Student: At the tip of a hairpin in the bacterial glycine cleavage system H protein sits the lysine that normally carries its lipoyl group. That protein is our target, and the binder is a 91-residue minibinder.

Target sequence: MSQTRFTEDHEWIKTEGDGPATVGITPYAAEQLGDVVFVELPEVGKSFKKGDEIAVVESVKAASEIYAPVSGKVVEVNGALEDAPGKVNEDAHGAGWFFKLEVADASELDALMDEAAYQKHVD

Starting binder: QVSFTVGGKTVLIRALRSKKGIKSMTIFLLDEKGGVLRMFRAKIDNPENKSAEDVYDEVLEKAKKSKIYKEIASNPEMLELFLKKLKKLAQ

Co-folded model of the target and the binder:
Amino acid sequence: MSQTRFTEDHEWIKTEGDGPATVGITPYAAEQLGDVVFVELPEVGKSFKKGDEIAVVESVKAASEIYAPVSGKVVEVNGALEDAPGKVNEDAHGAGWFFKLEVADASELDALMDEAAYQKHVD
Amino acid sequence: QVSFTVGGKTVLIRALRSKKGIKSMTIFLLDEKGGVLRMFRAKIDNPENKSAEDVYDEVLEKAKKSKIYKEIASNPEMLELFLKKLKKLAQ
Repeated sequence: MSQTRFTEDHEWIKTEGDGPATVGITPYAAEQLGDVVFVELPEVGKSFKKGDEIAVVESVKAASEIYAPVSGKVVEVNGALEDAPGKVNEDAHGAGWFFKLEVADASELDALMDEAAYQKHVD
Repeated sequence: QVSFTVGGKTVLIRALRSKKGIKSMTIFLLDEKGGVLRMFRAKIDNPENKSAEDVYDEVLEKAKKSKIYKEIASNPEMLELFLKKLKKLAQ
């Protein structure tokens, strides 16, 4: 079963069964940034607590910290963003993904917004 | 952030600030249309333990190894403005 949750800071996290969760930023956030020129991704194997700064996304217009949506350990990063950071703008929920987390505390997912709540947040 | 234009090219310098201090600085060299010709990002090690002078020195030392600095330094006016603006932004 697949489920996507959202933070107030425009991160999305997608869970698919018991496997690692995938994290990125929403199309709204990518639009607000403009053309993304750089993404700093976390180190694979490093653990983070919910709310820790875990990545940076930067455009000529702005730079934004990306915060860990839940506590977990980074198990994979999207290396394609090194050469093609514009994938963040082109396909924010797909090819523009940032990293994957092994979630430490699944209850933290319950506190995040579902899609309906997130749509109200950005309206 | 700060920017200046010399010879149709714009240098833009941005500091990413937190409660712990300046975490990084990014330098862009932009063409006349605003397109990115070069960029360089300096991450500041242990920002909570660094003064404005420490930040300035660290960014400059890291940037001197980059292609963007070679281009900036090739134009004396651009270099002078770059160093001045970098020092101001590190404050």

How do they meet?

Tutor: Every structure and binding effect we discuss is computed, and none is measured. The binder lays a sheet against the strands beside that lysine, the target's Lys61. Binder Arg14 and Thr26 engage target Glu58, while binder Lys23 pairs with target Glu53, and binder Arg41 and Lys43 with target Glu40. Binder Leu16, Phe28, Leu30 and Met39 cover a nonpolar patch formed by the target's Val37, Phe38, Val56 and Val60.

Student: Each edit changes the binder, building on the best design so far. What does Thr26→Lys/Phe28→Met do in the third strand?

Tutor: It is predicted to bind far worse. Thr26 hydrogen-bonded to target Glu58, and Phe28 lay against target Val37, Glu58 and Val60. The edited binder has no reliable placement. A long lysine may fit poorly, or methionine may miss the ring's broad surface, but the pair can't be separated.

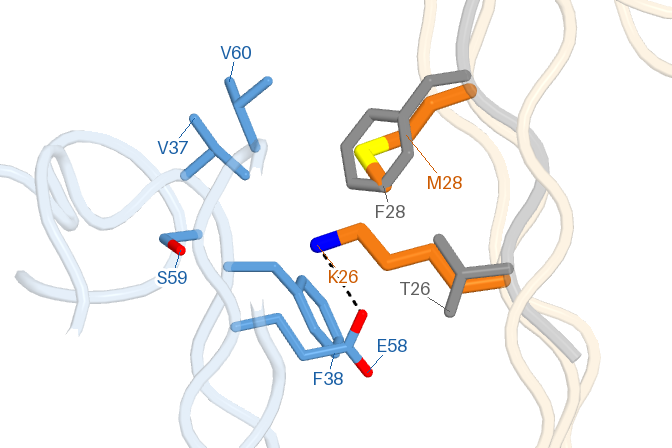
Thr26→Lys/Phe28→Met near target Val37, Phe38, Glu58, Ser59 and Val60, with old side chains gray, new ones orange and target residues blue. Each close-up shows one of several predicted models, with close polar atoms joined by dashes; the description keeps to bonds found in a majority of the models.

Student: What about Gly8→Asn, in a loop?

Tutor: Predicted binding is about the same. Neither residue makes lasting contact with the target. Binder Lys23 picks up a salt bridge to target Glu65, without evident benefit, and we keep the starting design.

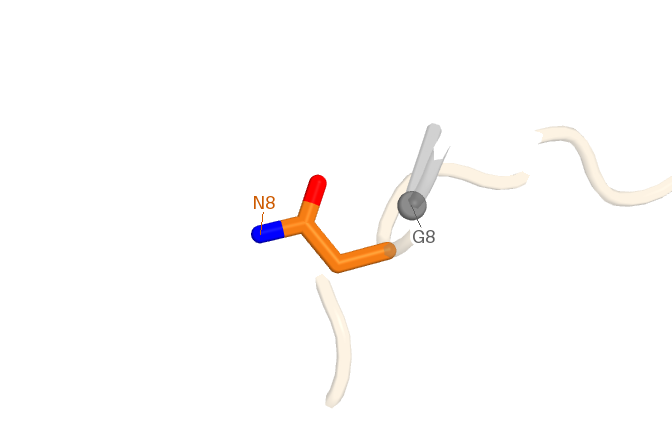
Gly8→Asn, with no target residue close enough to draw.

Student: And Arg14→Glu, in the second strand?

Tutor: That design is predicted to bind far worse. Arginine formed a salt bridge with target Glu58, hydrogen-bonded to the backbone of target Ser59 and Val60, and touched target Ala62. Glutamate can't donate those bonds and probably repels Glu58. No dependable complex emerges.

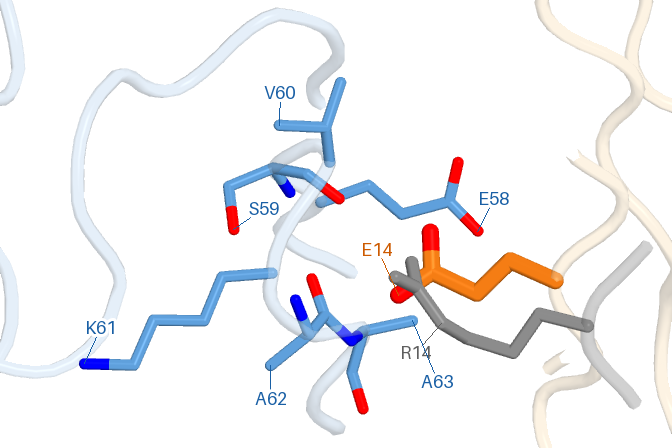
Arg14→Glu beside the target stretch from Glu58 to Ala63.

Student: How does the loop edit Val36→Leu fare?

Tutor: It is predicted to bind better and becomes the best design so far. Valine only grazed target Val37 and Val60, whereas leucine rests against both, so its extra reach probably helps cover them. Its neighbours adjust: binder Phe28 trades target Val37 for Ser59, and binder Met39 loses target Phe38.

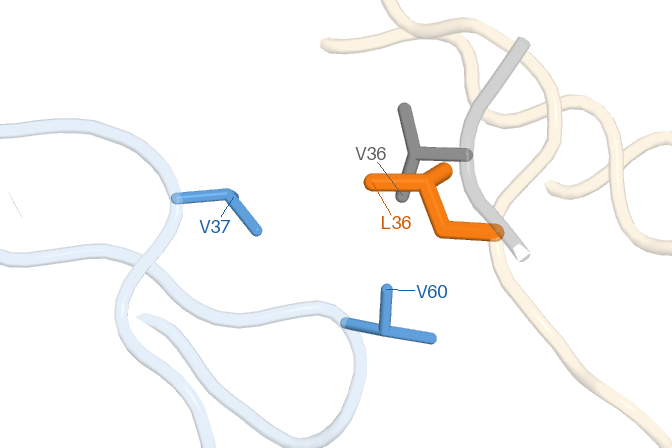
Val36→Leu with target Val37 and Val60.

Student: With Leu36 in place, what comes of Asn46→Asp/Lys84→Glu?

Tutor: The prediction is essentially unchanged. Position 46 is in a loop and 84 in the third helix, and neither holds a contact with the target before or after. Added negative charge seems tolerated there, but we don't keep it.

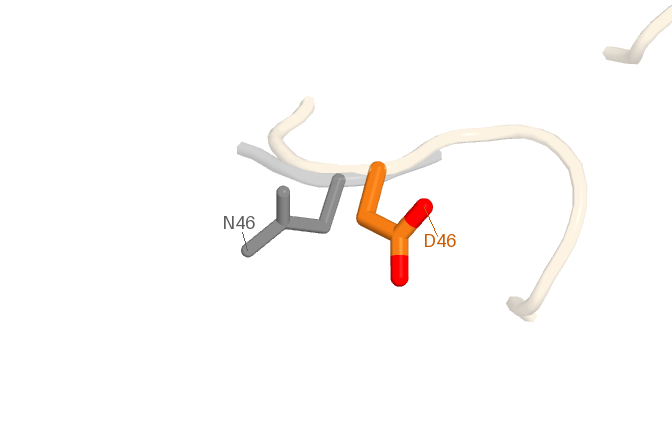
Asn46→Asp, with no target residue within drawing range.

Student: What happens with Met39→Phe, in the fourth strand?

Tutor: It is predicted to bind about as well as the best design so far. Methionine touched target Val37, and the ring reaches target Phe38 too. An extra contact need not bring a net gain, and Met39 stays.

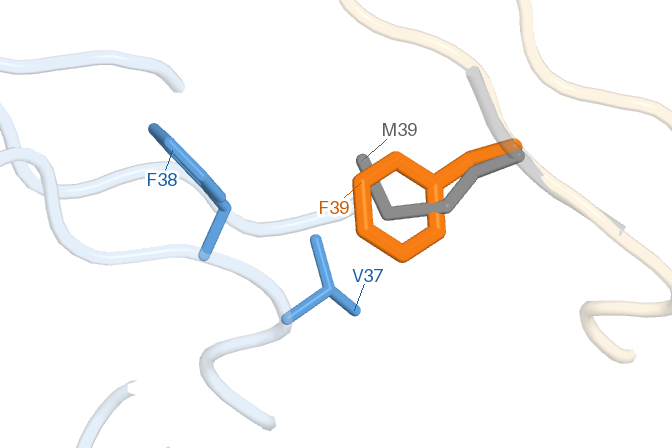
Met39→Phe alongside target Val37 and Phe38.

Student: Suppose we take Arg14→Ile/Leu30→Met, in the second and third strands.

Tutor: Then it is predicted to bind worse. Ile14 lies against target Val60, Lys61 and Ala62, but gives up arginine's salt bridge and backbone hydrogen bonds. Met30 loses leucine's hold on target Val60, as does binder Leu36. New contacts from binder Leu12 and Leu16 apparently don't compensate, and either edit could be responsible.

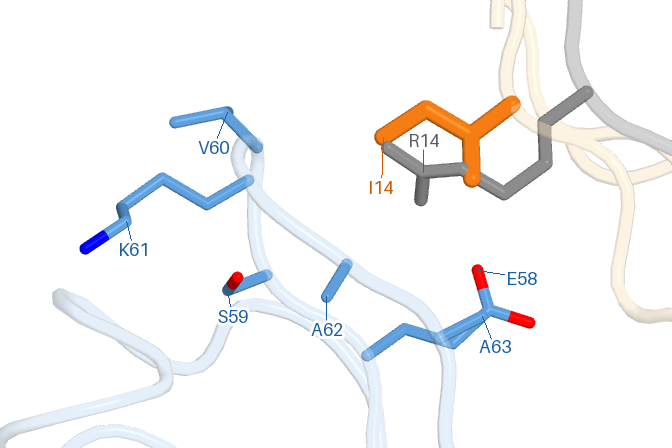
Arg14→Ile next to target residues Glu58 through Ala63.

Student: How about Met39→Ile?

Tutor: This one is predicted to bind worse. Isoleucine still touches target Val37, but the salt bridge from binder Lys43 to target Glu40 disappears. Branching close to the backbone, which methionine and phenylalanine both lack, may shift how this strand sits.

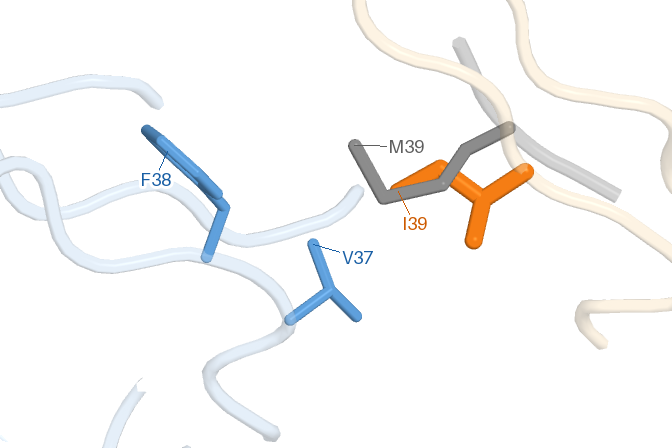
Met39→Ile near target Val37 and Phe38.

Student: And Thr26→Ile?

Tutor: Predicted binding gets worse. Isoleucine remains against target Glu58 but has no hydroxyl to hydrogen-bond with it, and binder Phe28 exchanges that glutamate for target Val37. Covering a carboxylate while removing one of its partners is probably costly.

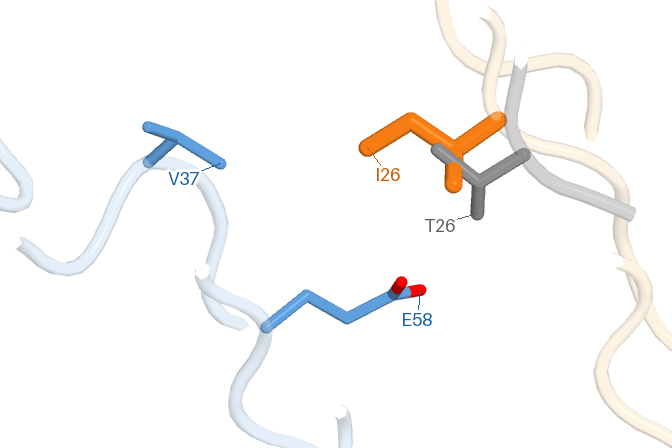
Thr26→Ile with target Val37 and Glu58.

Student: What does Leu16→Gly/Arg41→Met do, in the second and fourth strands?

Tutor: The design is predicted to bind far worse, with no trustworthy docked arrangement. Leu16 covered target Val56, while Arg41 lay on target Phe38 and formed salt bridges with target Glu40 and Glu58. Glycine removes a side chain and can loosen a strand, and methionine removes the charge. This pair doesn't show which matters more.

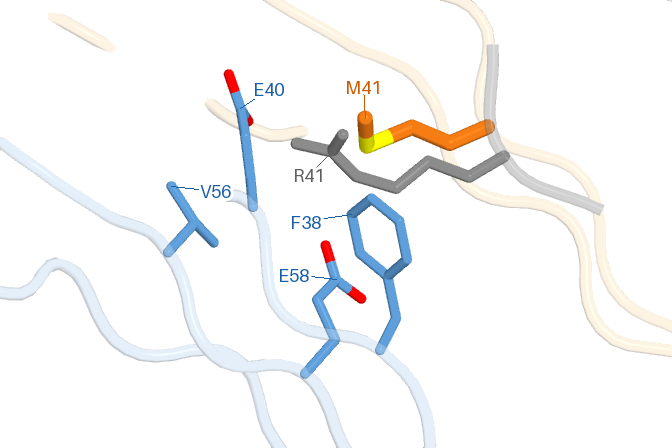
Arg41→Met among target Phe38, Glu40, Val56 and Glu58.

Student: What about Leu30→Ala?

Tutor: It is predicted to bind far worse. Leucine sat against target Val60, and with alanine the binder finds no convincing position. A methyl group is probably too short to cover that valine, and it may also leave the neighbouring nonpolar side chains less supported.

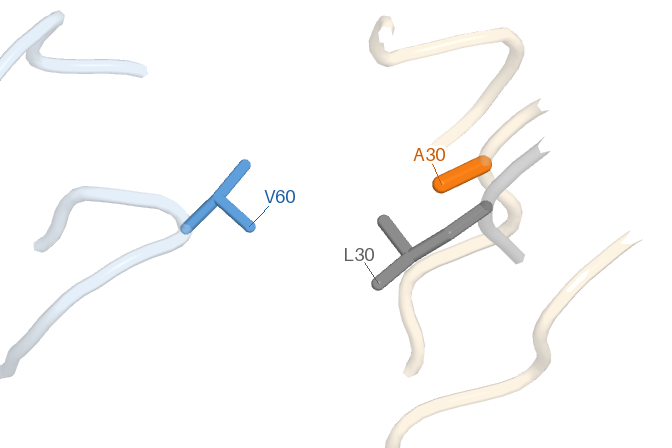
Leu30→Ala opposite target Val60.

Student: Where does Arg41→Ile leave us?

Tutor: With a design predicted to bind worse. Isoleucine preserves the contact with target Phe38 but loses the salt bridges to target Glu40 and Glu58. Arginine seems to do double duty, offering its stem to the ring and its charged tip to the acids.

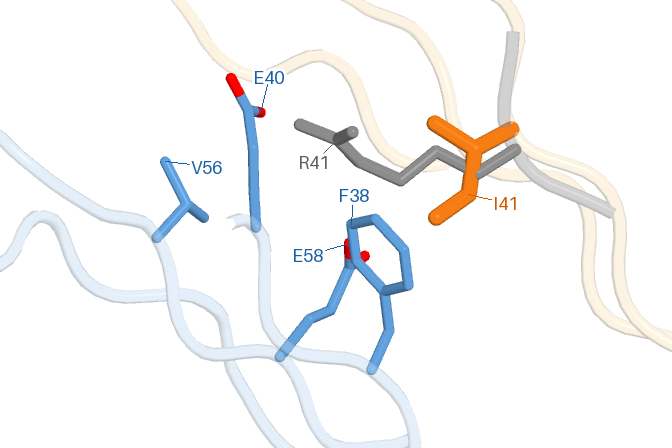
Arg41→Ile facing target Phe38, Glu40, Val56 and Glu58.

Student: What is the outcome of Met39→Phe/Ser66→Glu?

Tutor: The pair is predicted to bind better, and both edits join Leu36 in the best design so far. Phe39 again adds target Phe38 to the contact with Val37. Position 66, in a loop, has no persistent target contact with either side chain. Since Met39→Phe alone changed little, Glu66 seems to contribute, by itself or with the ring, but the contacts don't explain how.

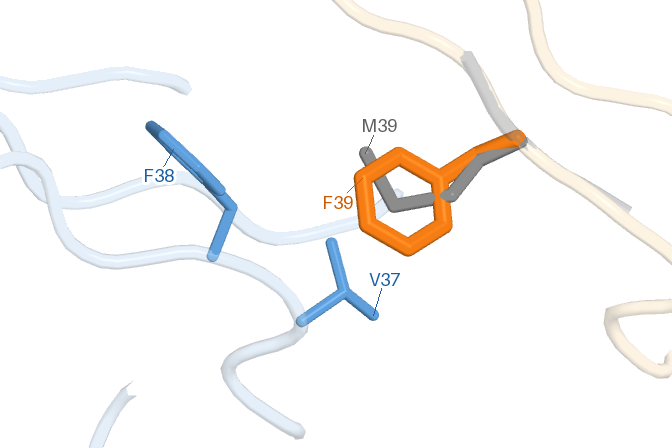
Met39→Phe against target Val37 and Phe38.

Student: From there, what about Arg14→Asp/Arg41→His?

Tutor: It is predicted to bind far worse, and no reliable complex forms. Both arginines paired with target Glu58, with Arg14 also bonding to the target's hairpin backbone and Arg41 to its Glu40. Aspartate brings a like charge near Glu58, and histidine is shorter and mostly neutral. Either could do the damage.

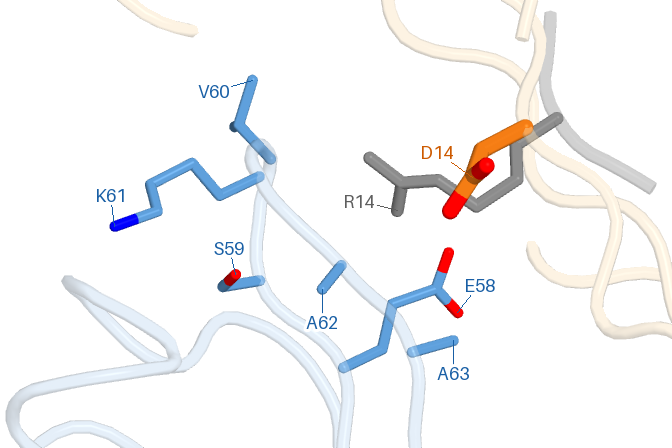
Arg14→Asp by the target segment Glu58 to Ala63.

Student: And Leu30→Ile/Arg41→Ala?

Tutor: Far worse binding is predicted, with the binder's position left uncertain. Isoleucine reshapes the side chain that met target Val60, while alanine is too small to stand in for arginine at target Phe38, Glu40 and Glu58. We can't judge Ile30 separately.

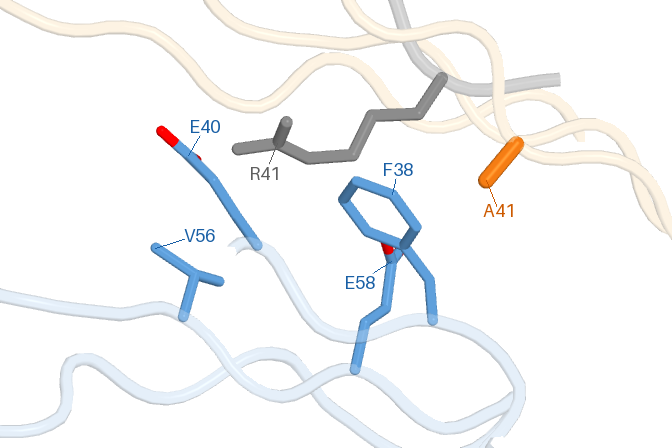
Arg41→Ala with target Phe38, Glu40, Val56 and Glu58.

Student: How does Arg41→Met do alone?

Tutor: It is predicted to bind far worse, with no settled placement. Methionine is long but can't form arginine's salt bridges to target Glu40 and Glu58. It could therefore account for the earlier result with Leu16→Gly, leaving that edit's own effect unknown. The contacts don't explain why isoleucine cost less here, though it was tried before Phe39 and Glu66 came in.

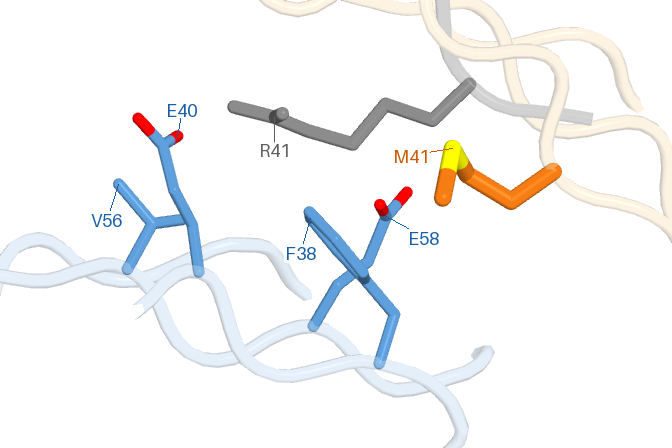
Arg41→Met near target Phe38, Glu40, Val56 and Glu58.

Student: What does Arg14→Gln do?

Tutor: It is predicted to bind far better and becomes the best design so far. Arginine had a salt bridge to target Glu58 and bonds to the backbone of target Ser59, Val60 and Lys61. Glutamine hydrogen-bonds to Glu58 and the backbone of target Ser59 and Ala62, and nestles against target Ala62 and Ala63. Binder Leu16 gains target Ala63 and Ser64, and binder Gln1 bonds to the backbone of target Val60, although binder Leu36 loses that valine.

A shorter, neutral amide that both donates and accepts hydrogen bonds probably fits the hairpin more snugly. So positive charge seems unnecessary here, and glutamate's poor result suggests size alone isn't enough.

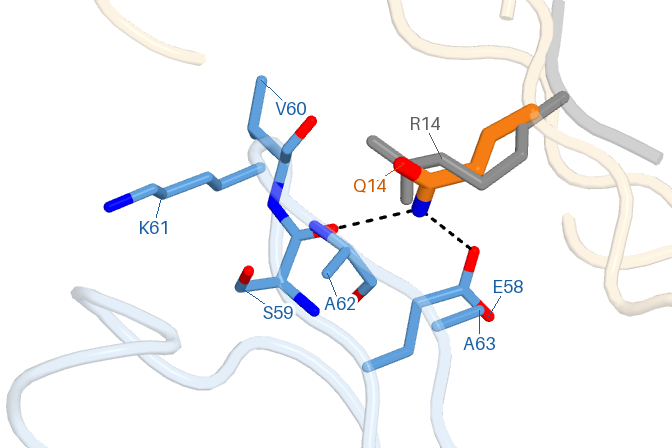
Arg14→Gln along target residues Glu58 to Ala63.

Student: And Ser18→Tyr, in a loop?

Tutor: That is predicted to bind far worse, so Ser18 stays. Serine only brushed target Glu53 and Glu65, while tyrosine presses on Glu53. The ring may crowd the acids that binder Lys23 pairs with, though the contacts alone don't explain so large a drop.

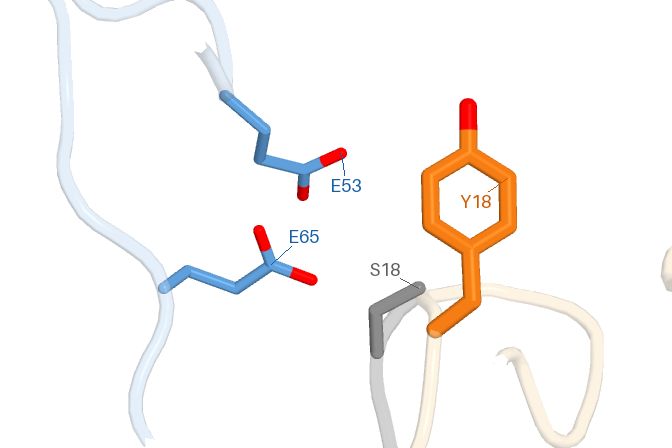
Ser18→Tyr near target Glu53 and Glu65.

Student: Which design is best overall?

Tutor: The one carrying Arg14→Gln/Val36→Leu/Met39→Phe/Ser66→Glu. It is predicted to bind far better than the starting design, and its interface is modelled with confidence.

Final binder: QVSFTVGGKTVLIQALRSKKGIKSMTIFLLDEKGGLLRFFRAKIDNPENKSAEDVYDEVLEKAKKEKIYKEIASNPEMLELFLKKLKKLAQ

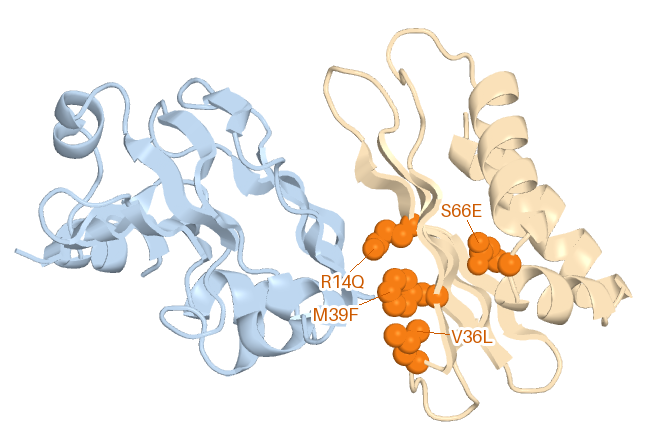
The whole final complex, with the target pale blue, the binder pale orange and side chains that differ from the start as orange spheres.

Student: So what does this target want from a binder?

Tutor: The predictions favor polar partners around the target's Glu58: glutamine at binder position 14, which also bonds to the hairpin backbone, threonine at 26, and arginine at 41, which also reaches target Glu40 and Phe38. Binder Lys23 and Lys43 pair with the flanking acids, though neither was varied.

For the nonpolar patch, they favor leucine at binder position 30 against target Val60, and leucine at 36 beside target Val37. Binder Phe28 and Leu16 also cover this face, but were never changed alone. Position 39 accepts methionine or phenylalanine, with the ring coming out ahead only alongside binder Glu66.

On the binder, they advise against an acid at 14, a nonpolar replacement at 26 or 41, alanine at 30, isoleucine at 39 and a bulky ring at 18.